The target is a universal stress protein from Chloroflexota.

Target sequence: MYHKIMVPLDGSDFAEEALPHALKLAEAFNSELYLVQVVLSPAMIAVPYDISYQFSESYRAAALKEAHDYMSHIAERYKEQFPNRIHTKVIEGSVADSLLEYADFNGIDLIVMATHGRSGISRWVLGSVAERLLRSAKCPIFLVRVHQGNE

Starting nanobody, numbered sequentially along the chain: QVQLQESGGGLVQAGGSLRLSCAASERGFSILAMGWFRQAPGREREFLAQINRNGRRTYYAESVKDRTTISRDNAKNTVYLEMNNLNADDTGIYFCAALAIDADDPDKVSFYWGQGTQVTVSS

Computed backbone of the complex, before any changes:
């Protein structure tokens, strides 16, 4: 039980609030940790193609590099505590579908995530990714409530 | 929806500099990148510069990279464009632009334009 724990991240402090909970669970159950970030593919950007193509492609290249650097930094932070038990993955695609597919393919048996990521809110509500995972994930989800005031 | 407000346009002398500001709203959107475009009279809108959300990555059009700087103040949610050594070809309407994630759908990214600010370079 809880042998493979996935933690969706997006570079924000909001999403990172799930990490302390996931780390304690992984310690308690000797789990493998799967830190996953999804970067939106160009097909998910609704812009006028000929006017903003350079803007969108430059954004995509930067987002992929930042995600890889961020995930490496997070993994480095905990590698001594969890030797060979932290895995990172950057996926380009739609957020919820990519997370669901990754979880199924890798046999994830717990998802630990924040209720919200980058979007932020003025009051507590479920984020759309969390809601879609709750409807479709085949494993338990541990939701960490995000307090207001973080980016 | 993201609201973008440019300021800092006006009349400048050739050889001078422009310094533009663009303030962005945060009403339920996560802004991924902001940038600047311009449109000279009778020409198509052209890309000038882009900065990502945290300010670590900037991109510039080759034609202006030697004299252009984009920067960001995350506390004010504001992006700045500085361009030096202006000439008559720099006359036009300068537009702020943003890519932002929809608060209700993290798979939806929309592109937003400001209303533009006029810059006129005189000799």
């Amino acid at each position: 039980m809880y042998h493979k724990i996935m933690v969706p991240l997006d570079g924000s402090d909001f999403a990172e609030e799930a990490l302390p909970h996931a780390l304690k669970l992984a310690e308690a159950f000797n789990s493998e940790l799967y830190l996953v970030q999804v970067v939106l593919s160009p097909a998910m950007i609704a812009v006028p193609y000929d006017i903003s193509y350079q803007f969108s492609e430059s954004y995509r290249a930067a987002a992929l590099k930042e995600a890889h650097d961020y995930m490496s930094h997070i993994a480095e932070r905990y590698k001594e505590q969890f030797p060979n038990r932290i895995h990172t993955k950057v996926i380009e695609g739609s957020v919820a579908d990519s997370l669901l597919e990754y979880a199924d393919f890798n046999g994830i048996d717990l998802i630990v995530m924040a209720t919200h990521g980058r979007s932020g809110i003025s009051r507590w509500v479920l984020g759309s990714v969390a809601e879609r995972l709750l409807r479709s994930a085949k494993c338990p989800i541990f939701l960490v409530r995000v307090h207001q005031g973080n980016e | 929806q993201v609201q973008l407000q440019e300021s800092g346009g006006g009349l400048v002398q050739a050889g001078g500099s422009l310094r533009l500001s663009c303030a962005a709203s945060e009403r339920g959107f996560s802004i991924l990148a902001m940038g600047w475009f311009r449109q000279a009279p009778g020409r198509e809108r052209e890309f000038l510069a882009q900065i990502n959300r945290n300010g670590r990555r900037t991109y510039y059009a080759e034609s202006v990279k030697d004299r252009t700087t984009i920067s960001r103040d995350n506390a004010k949610n504001t992006v700045y464009l500085e361009m030096n050594n202006l000439n008559a070809d720099d006359t036009g309407i300068y537009f702020c632009a943003a890519l932002a994630i929809d608060a209700d759908d993290p798979d939806k990214v929309s592109f937003y334009w400001g209303q533009g600010t006029q810059v006129t370079v005189s000799s």

All structures and binding effects here are computed rather than measured, and may be mistaken.

What do the binder mutations Y59L and L99F do? Binder Y59, in CDR2, rests against target S58 and A62, while L99, in CDR3, meets target F55 and Y59.

Prediction: The design underperforms the parent sequence in silico. It has no reliable placement on the target, so contacts cannot explain why. A ring at 99 may be too bulky, or the lost tyrosine may matter.

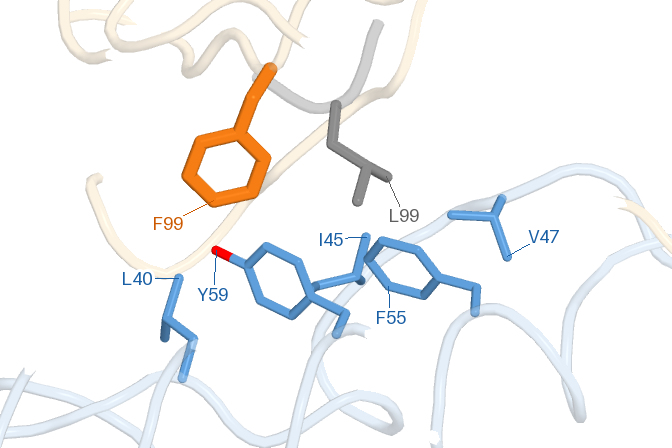
L99F near target F55 and Y59, with the old side chain gray, the new one orange and target residues blue. Each close-up shows one of several predicted models, with close polar atoms joined by dashes; the text counts only contacts that most of the models share.

What happens with L32K and G35E in CDR1? L32 leans on target Y59, and G35 grazes target F55.

Prediction: The effect is negative, and the binding position becomes uncertain. Charges may be costly beside these aromatic rings, which offer nothing to neutralize them.

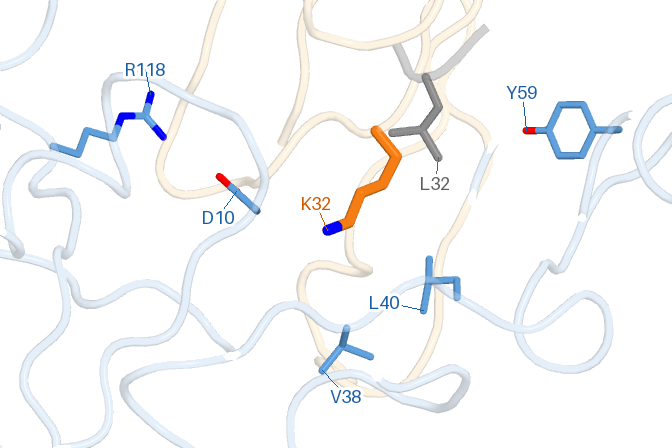
L32K with target L40, Y59 and R118.

How do D105Y and K108R in CDR3 compare? D105 forms a salt bridge with target R132, and K108 brushes target M44.

Prediction: Little changes, and the parent sequence stays. Neither new residue keeps a consistent contact, though binder R57 gains one with target E66. The salt bridge from 105 appears dispensable here.

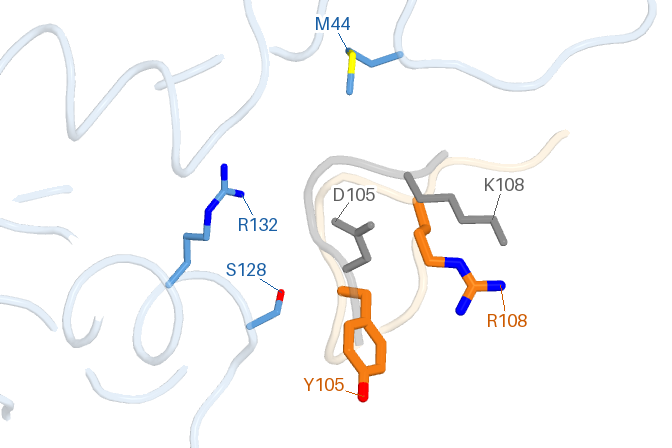
D105Y and K108R with target M44, S128 and R132.

What about S30Y with L99W? S30, in CDR1, just reaches target R118, and L99 lies against target F55 and Y59.

Prediction: This pair underperforms, without a dependable model of the complex. Tryptophan could crowd the target's rings, though S30Y may also contribute.

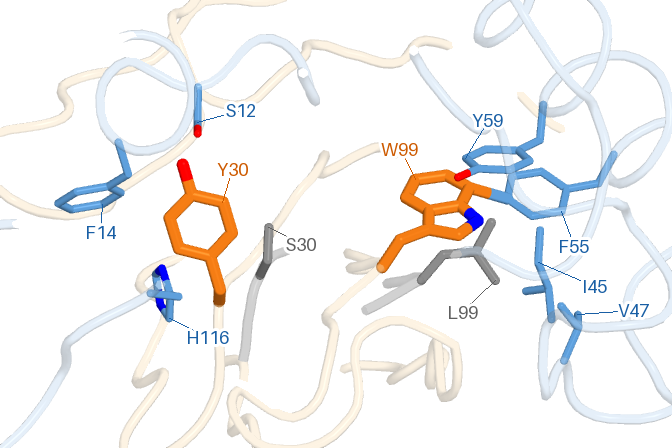
L99W and S30Y with target F14, F55, Y59 and H116.

What follows from N52L and L99M? N52, in CDR2, hydrogen-bonds to target E66, and L99 touches target F55 and Y59.

Prediction: The effect is about neutral, so the parent sequence is kept. L52 trades the hydrogen bond for packing against target Y59 and A62, and flexible M99 retains leucine's partners. Gains elsewhere in CDR2 may offset contacts lost in CDR3.

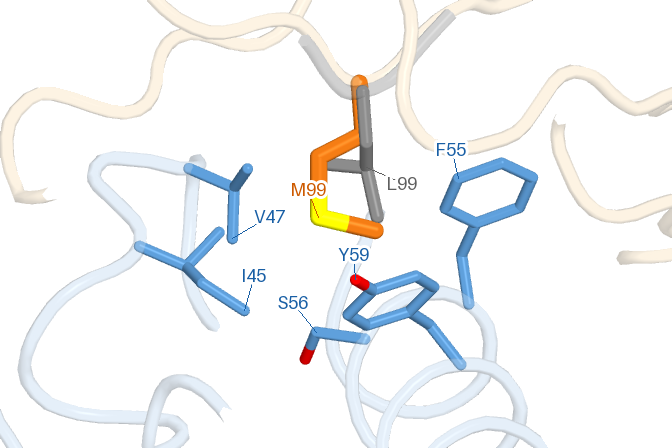
L99M with target I45, F55 and Y59.

How does the binder respond to N52M and G55S? N52 hydrogen-bonds to target E66, while G55, also in CDR2, has no regular partner.

Prediction: The design outperforms by a wide margin in silico and becomes the parent sequence. M52 lies along target Y59, A62, A63 and E66, and S55 hydrogen-bonds to that glutamate through both backbone and side chain. Together they seem to cover more of the helix while still satisfying its acidic group, but neither can be credited alone.

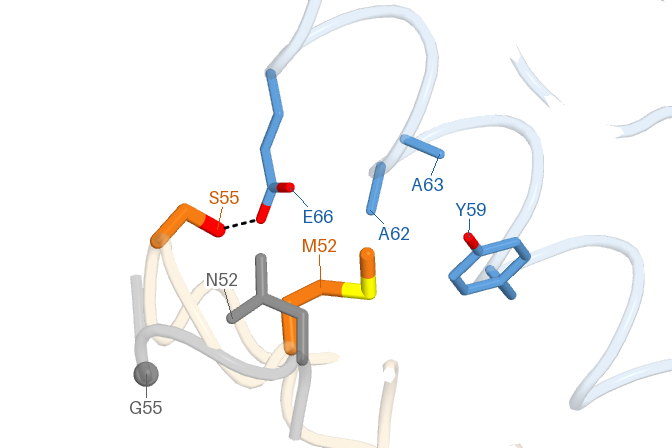
N52M and G55S with target Y59, A62, A63 and E66.

What do S55M and D107L do? S55 hydrogen-bonds to target E66. D107, in CDR3, touches target M44 and S94 and hydrogen-bonds to the backbone of target V95.

Prediction: The effect is strongly negative, with no trustworthy binding arrangement. Neither hydrophobic side chain can replace the old hydrogen bonds, a plausible cause.

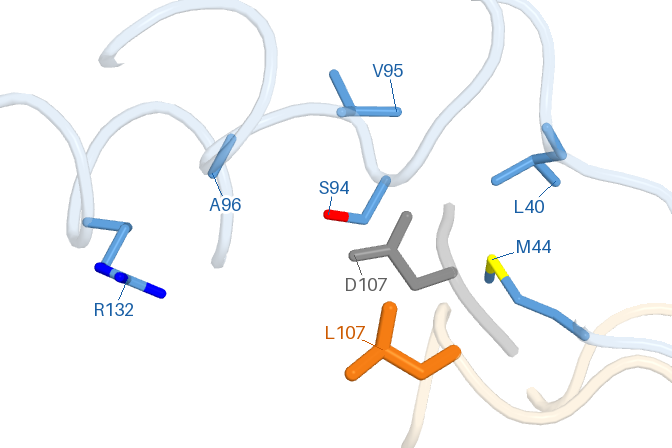
D107L with target M44, S94, V95 and R132.

What comes of S55Y and V109S? S55 bonds to target E66, and V109, in CDR3, nestles against target L40 and I45.

Prediction: The parent sequence outperforms this design. Y55 touches target E66 without hydrogen bonding, and S109 swaps hydrophobic packing for bonds to the backbone of target M44 and A46. These new bonds apparently do not repay the losses.

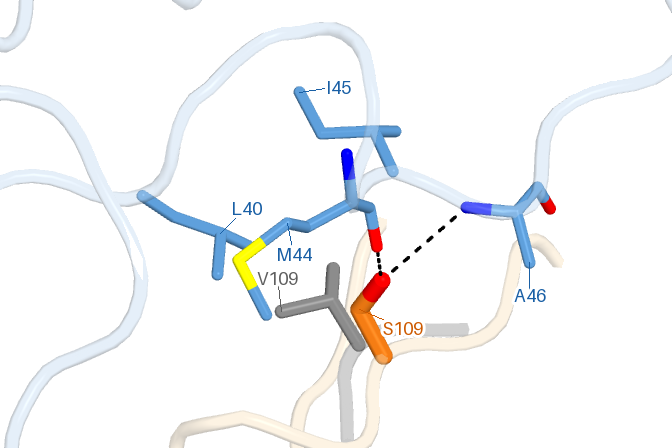
V109S with target L40, M44, I45 and A46.

How do L32I and L99Y fare? L32 contacts target Y59, and L99 sits among target I45, F55 and Y59.

Prediction: They underperform badly, and the binder's position is unresolved. Another ring at 99 suggests crowding, although isoleucine's branching near the backbone could also disturb CDR1.

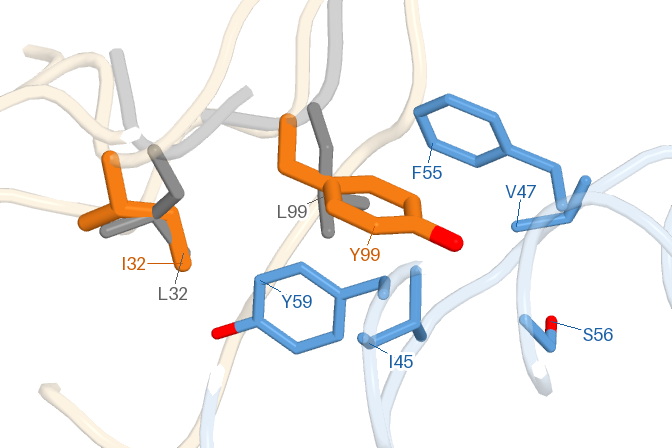
L99Y and L32I with target I45, F55 and Y59.

What if L99F is paired with D105E? L99 meets target I45, F55 and Y59, while D105 now only skims target S128.

Prediction: The effect is negative. F99 touches target F55, S56 and Y59 but loses I45, and E105 finds no lasting partner. Binder P106 and D107 also shed contacts, so the ring may fit only by nudging CDR3.

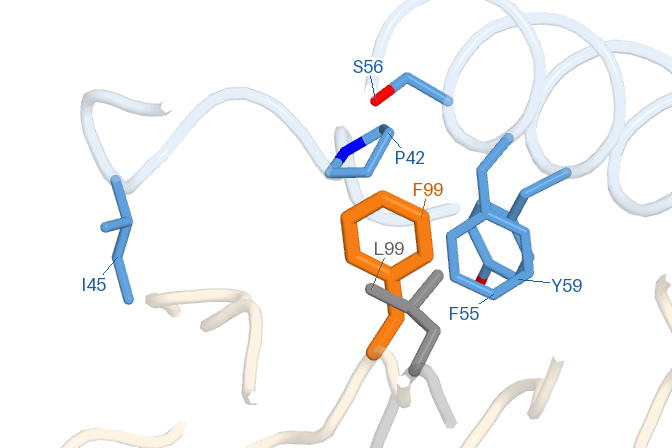
L99F with target I45, F55, S56 and Y59.

And D105E with D107G? D105 skims target S128, while D107 touches target M44 and S94 and bonds to the V95 backbone.

Prediction: The design underperforms in silico. The binder shifts, G107 only grazes target L40, and E105 holds no contact. Losing the aspartate's hydrogen bond and adding glycine's flexibility probably loosen the loop.

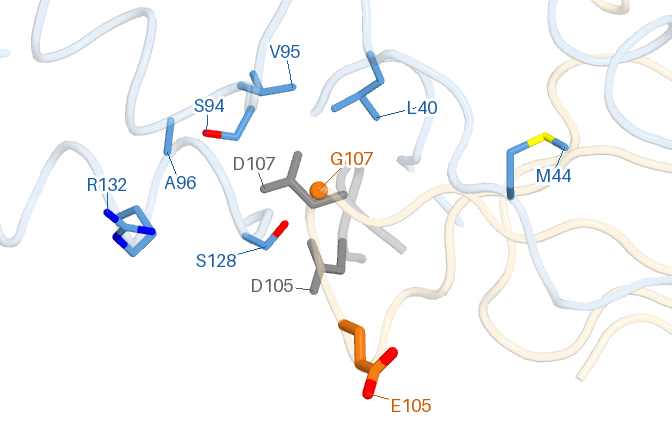
D107G and D105E with target S94, V95, S128 and R132.

What is the effect of A33P and D105T? A33, in CDR1, sits against target F55 and Y59, and D105 lightly touches target S128.

Prediction: It is negative. P33 keeps both aromatic partners, while T105 has no stable contact. The contacts explain little, though proline might strain the backbone.

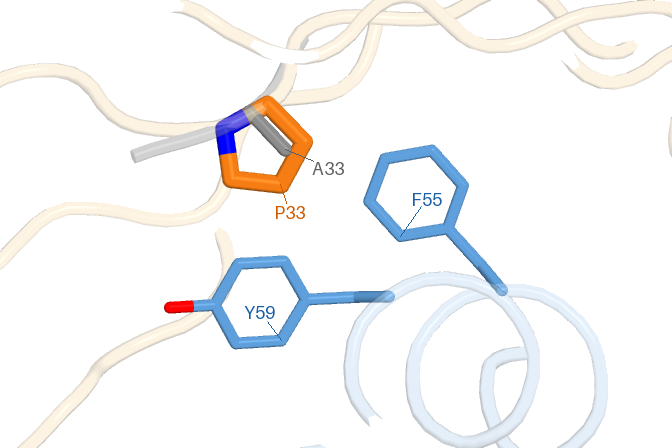
A33P with target F55 and Y59.

What happens with R57S and V109M? R57, in CDR2, lies against target A62 and K65, and V109 against target L40 and I45.

Prediction: This design outperforms the parent sequence and replaces it. M109 keeps valine's partners and reaches target Y59, while S57 makes no regular contact. Longer hydrophobic reach could help, as could removing a positive charge beside the target's lysine.

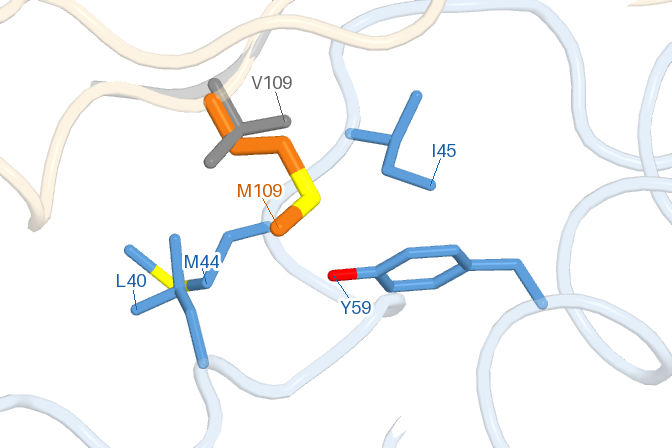
V109M with target L40, I45 and Y59.

How do A33M and D107F compare? A33 touches target F55 and Y59. D107 now contacts target L40, S94 and V95, bonding to the V95 backbone and forming a salt bridge with target R132.

Prediction: The effect is large and negative. F107 rests against target S94 and R132 but loses both polar bonds. M33 keeps alanine's partners, yet binder Q50 loses its bonds to the target helix, perhaps displaced by the added bulk.

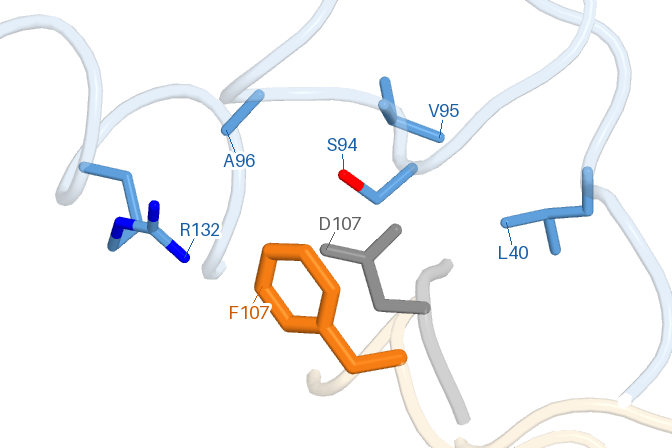
D107F with target S94, V95 and R132.

What about S30R and M34V in CDR1? S30 has no consistent target contact, and M34 only brushes target F55.

Prediction: The effect is positive, and both mutations enter the parent sequence. R30 stays free of the target, V34 still brushes target F55, and some contacts elsewhere disappear. The interface does not explain the gain, which might reflect a change in loop shape.

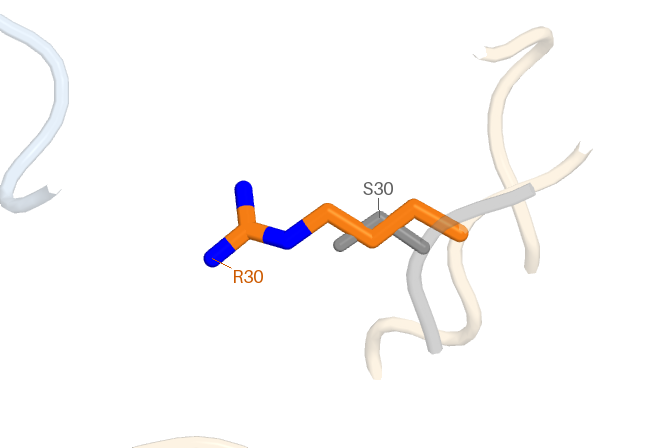
S30R, with no target residue close enough to be drawn.

What do S55T and M109L change? S55 hydrogen-bonds to target E66 through backbone and side chain, and M109 now spans target L40, P42 and I45.

Prediction: The pair underperforms. T55 keeps the side-chain bond but loses the backbone one, and L109 no longer reaches target P42. Even these conservative changes seem to spoil the fit.

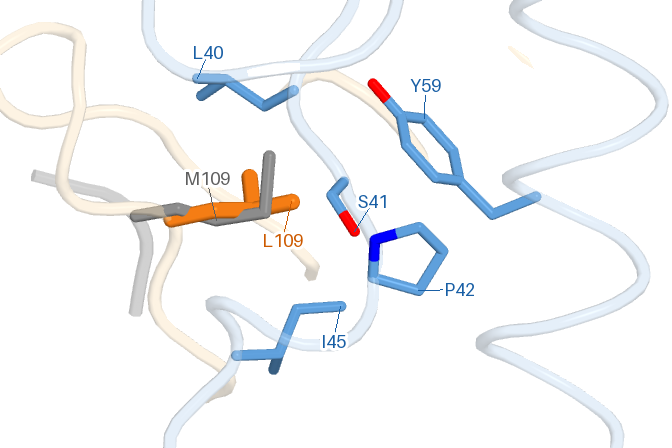
M109L with target L40, P42 and I45.

How do N54G and Y59M in CDR2 turn out? N54 grazes target E66, and binder Y59 rests on target S58.

Prediction: In silico, the design falls behind the parent sequence. G54 loses its light contact and M59 still meets target S58. With so little changed at the interface, the cause is unclear.

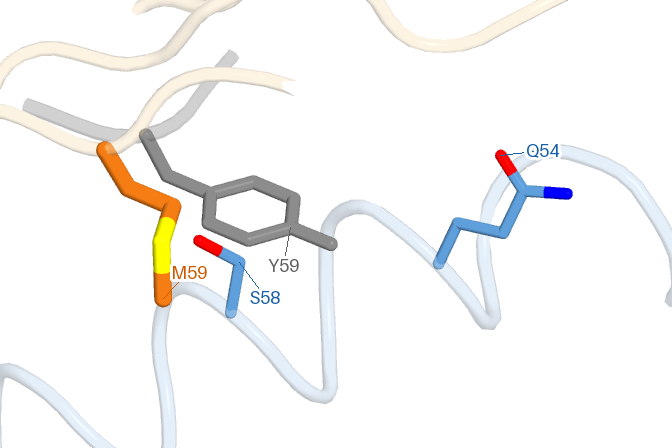
Y59M with target Q54 and S58.

What follows from M109I and F111I in CDR3? M109 covers target L40, P42 and I45, and F111 lies against target V47 and F55.

Prediction: The effect is negative. I109 gains a backbone bond to target A46 but loses P42, while I111 touches target S52 and F55 but loses V47. Binder S55, D104 and D105 also lose hydrogen bonds, so the shorter side chains may reseat the interface.

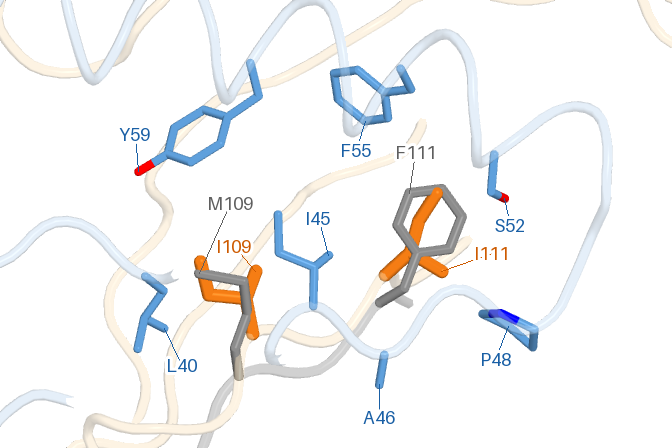
M109I and F111I with target L40, I45, A46 and F55.

The best design carries S30R, M34V, N52M, G55S, R57S and V109M: QVQLQESGGGLVQAGGSLRLSCAASERGFRILAVGWFRQAPGREREFLAQIMRNSRSTYYAESVKDRTTISRDNAKNTVYLEMNNLNADDTGIYFCAALAIDADDPDKMSFYWGQGTQVTVSS

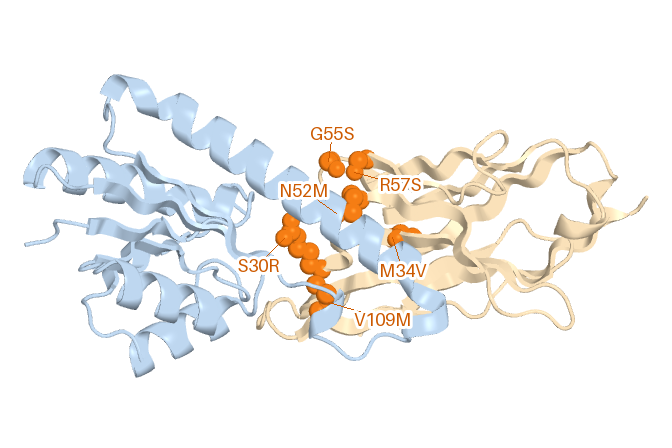
The final complex, with the target pale blue, the binder pale orange and side chains that differ from the start as orange spheres.

This design far outperforms the starting nanobody in silico, although its modelled interface is only moderately certain. Mutations came in pairs, so individual preferences are inferences.

The predictions favor hydrophobic cover over target F55 and Y59, supplied by binder L32, A33, F37, F47, L99 and F111, with Q50 adding hydrogen bonds to the same helix. Further along, they favor methionine at binder 52 and a small hydrogen-bonding serine at 55, facing target E66, with serine replacing arginine at 57. In CDR3, they favor long, flexible methionine at 109 against target L40, P42 and I45, and aspartate at 107 for the target's V95 backbone and R132, beside binder P106 on target V95 and V129.

They argue against aromatic rings at binder 99, charges at 32 and 35 together, larger residues at 55, shorter ones at 109, and giving up the aspartate at 107.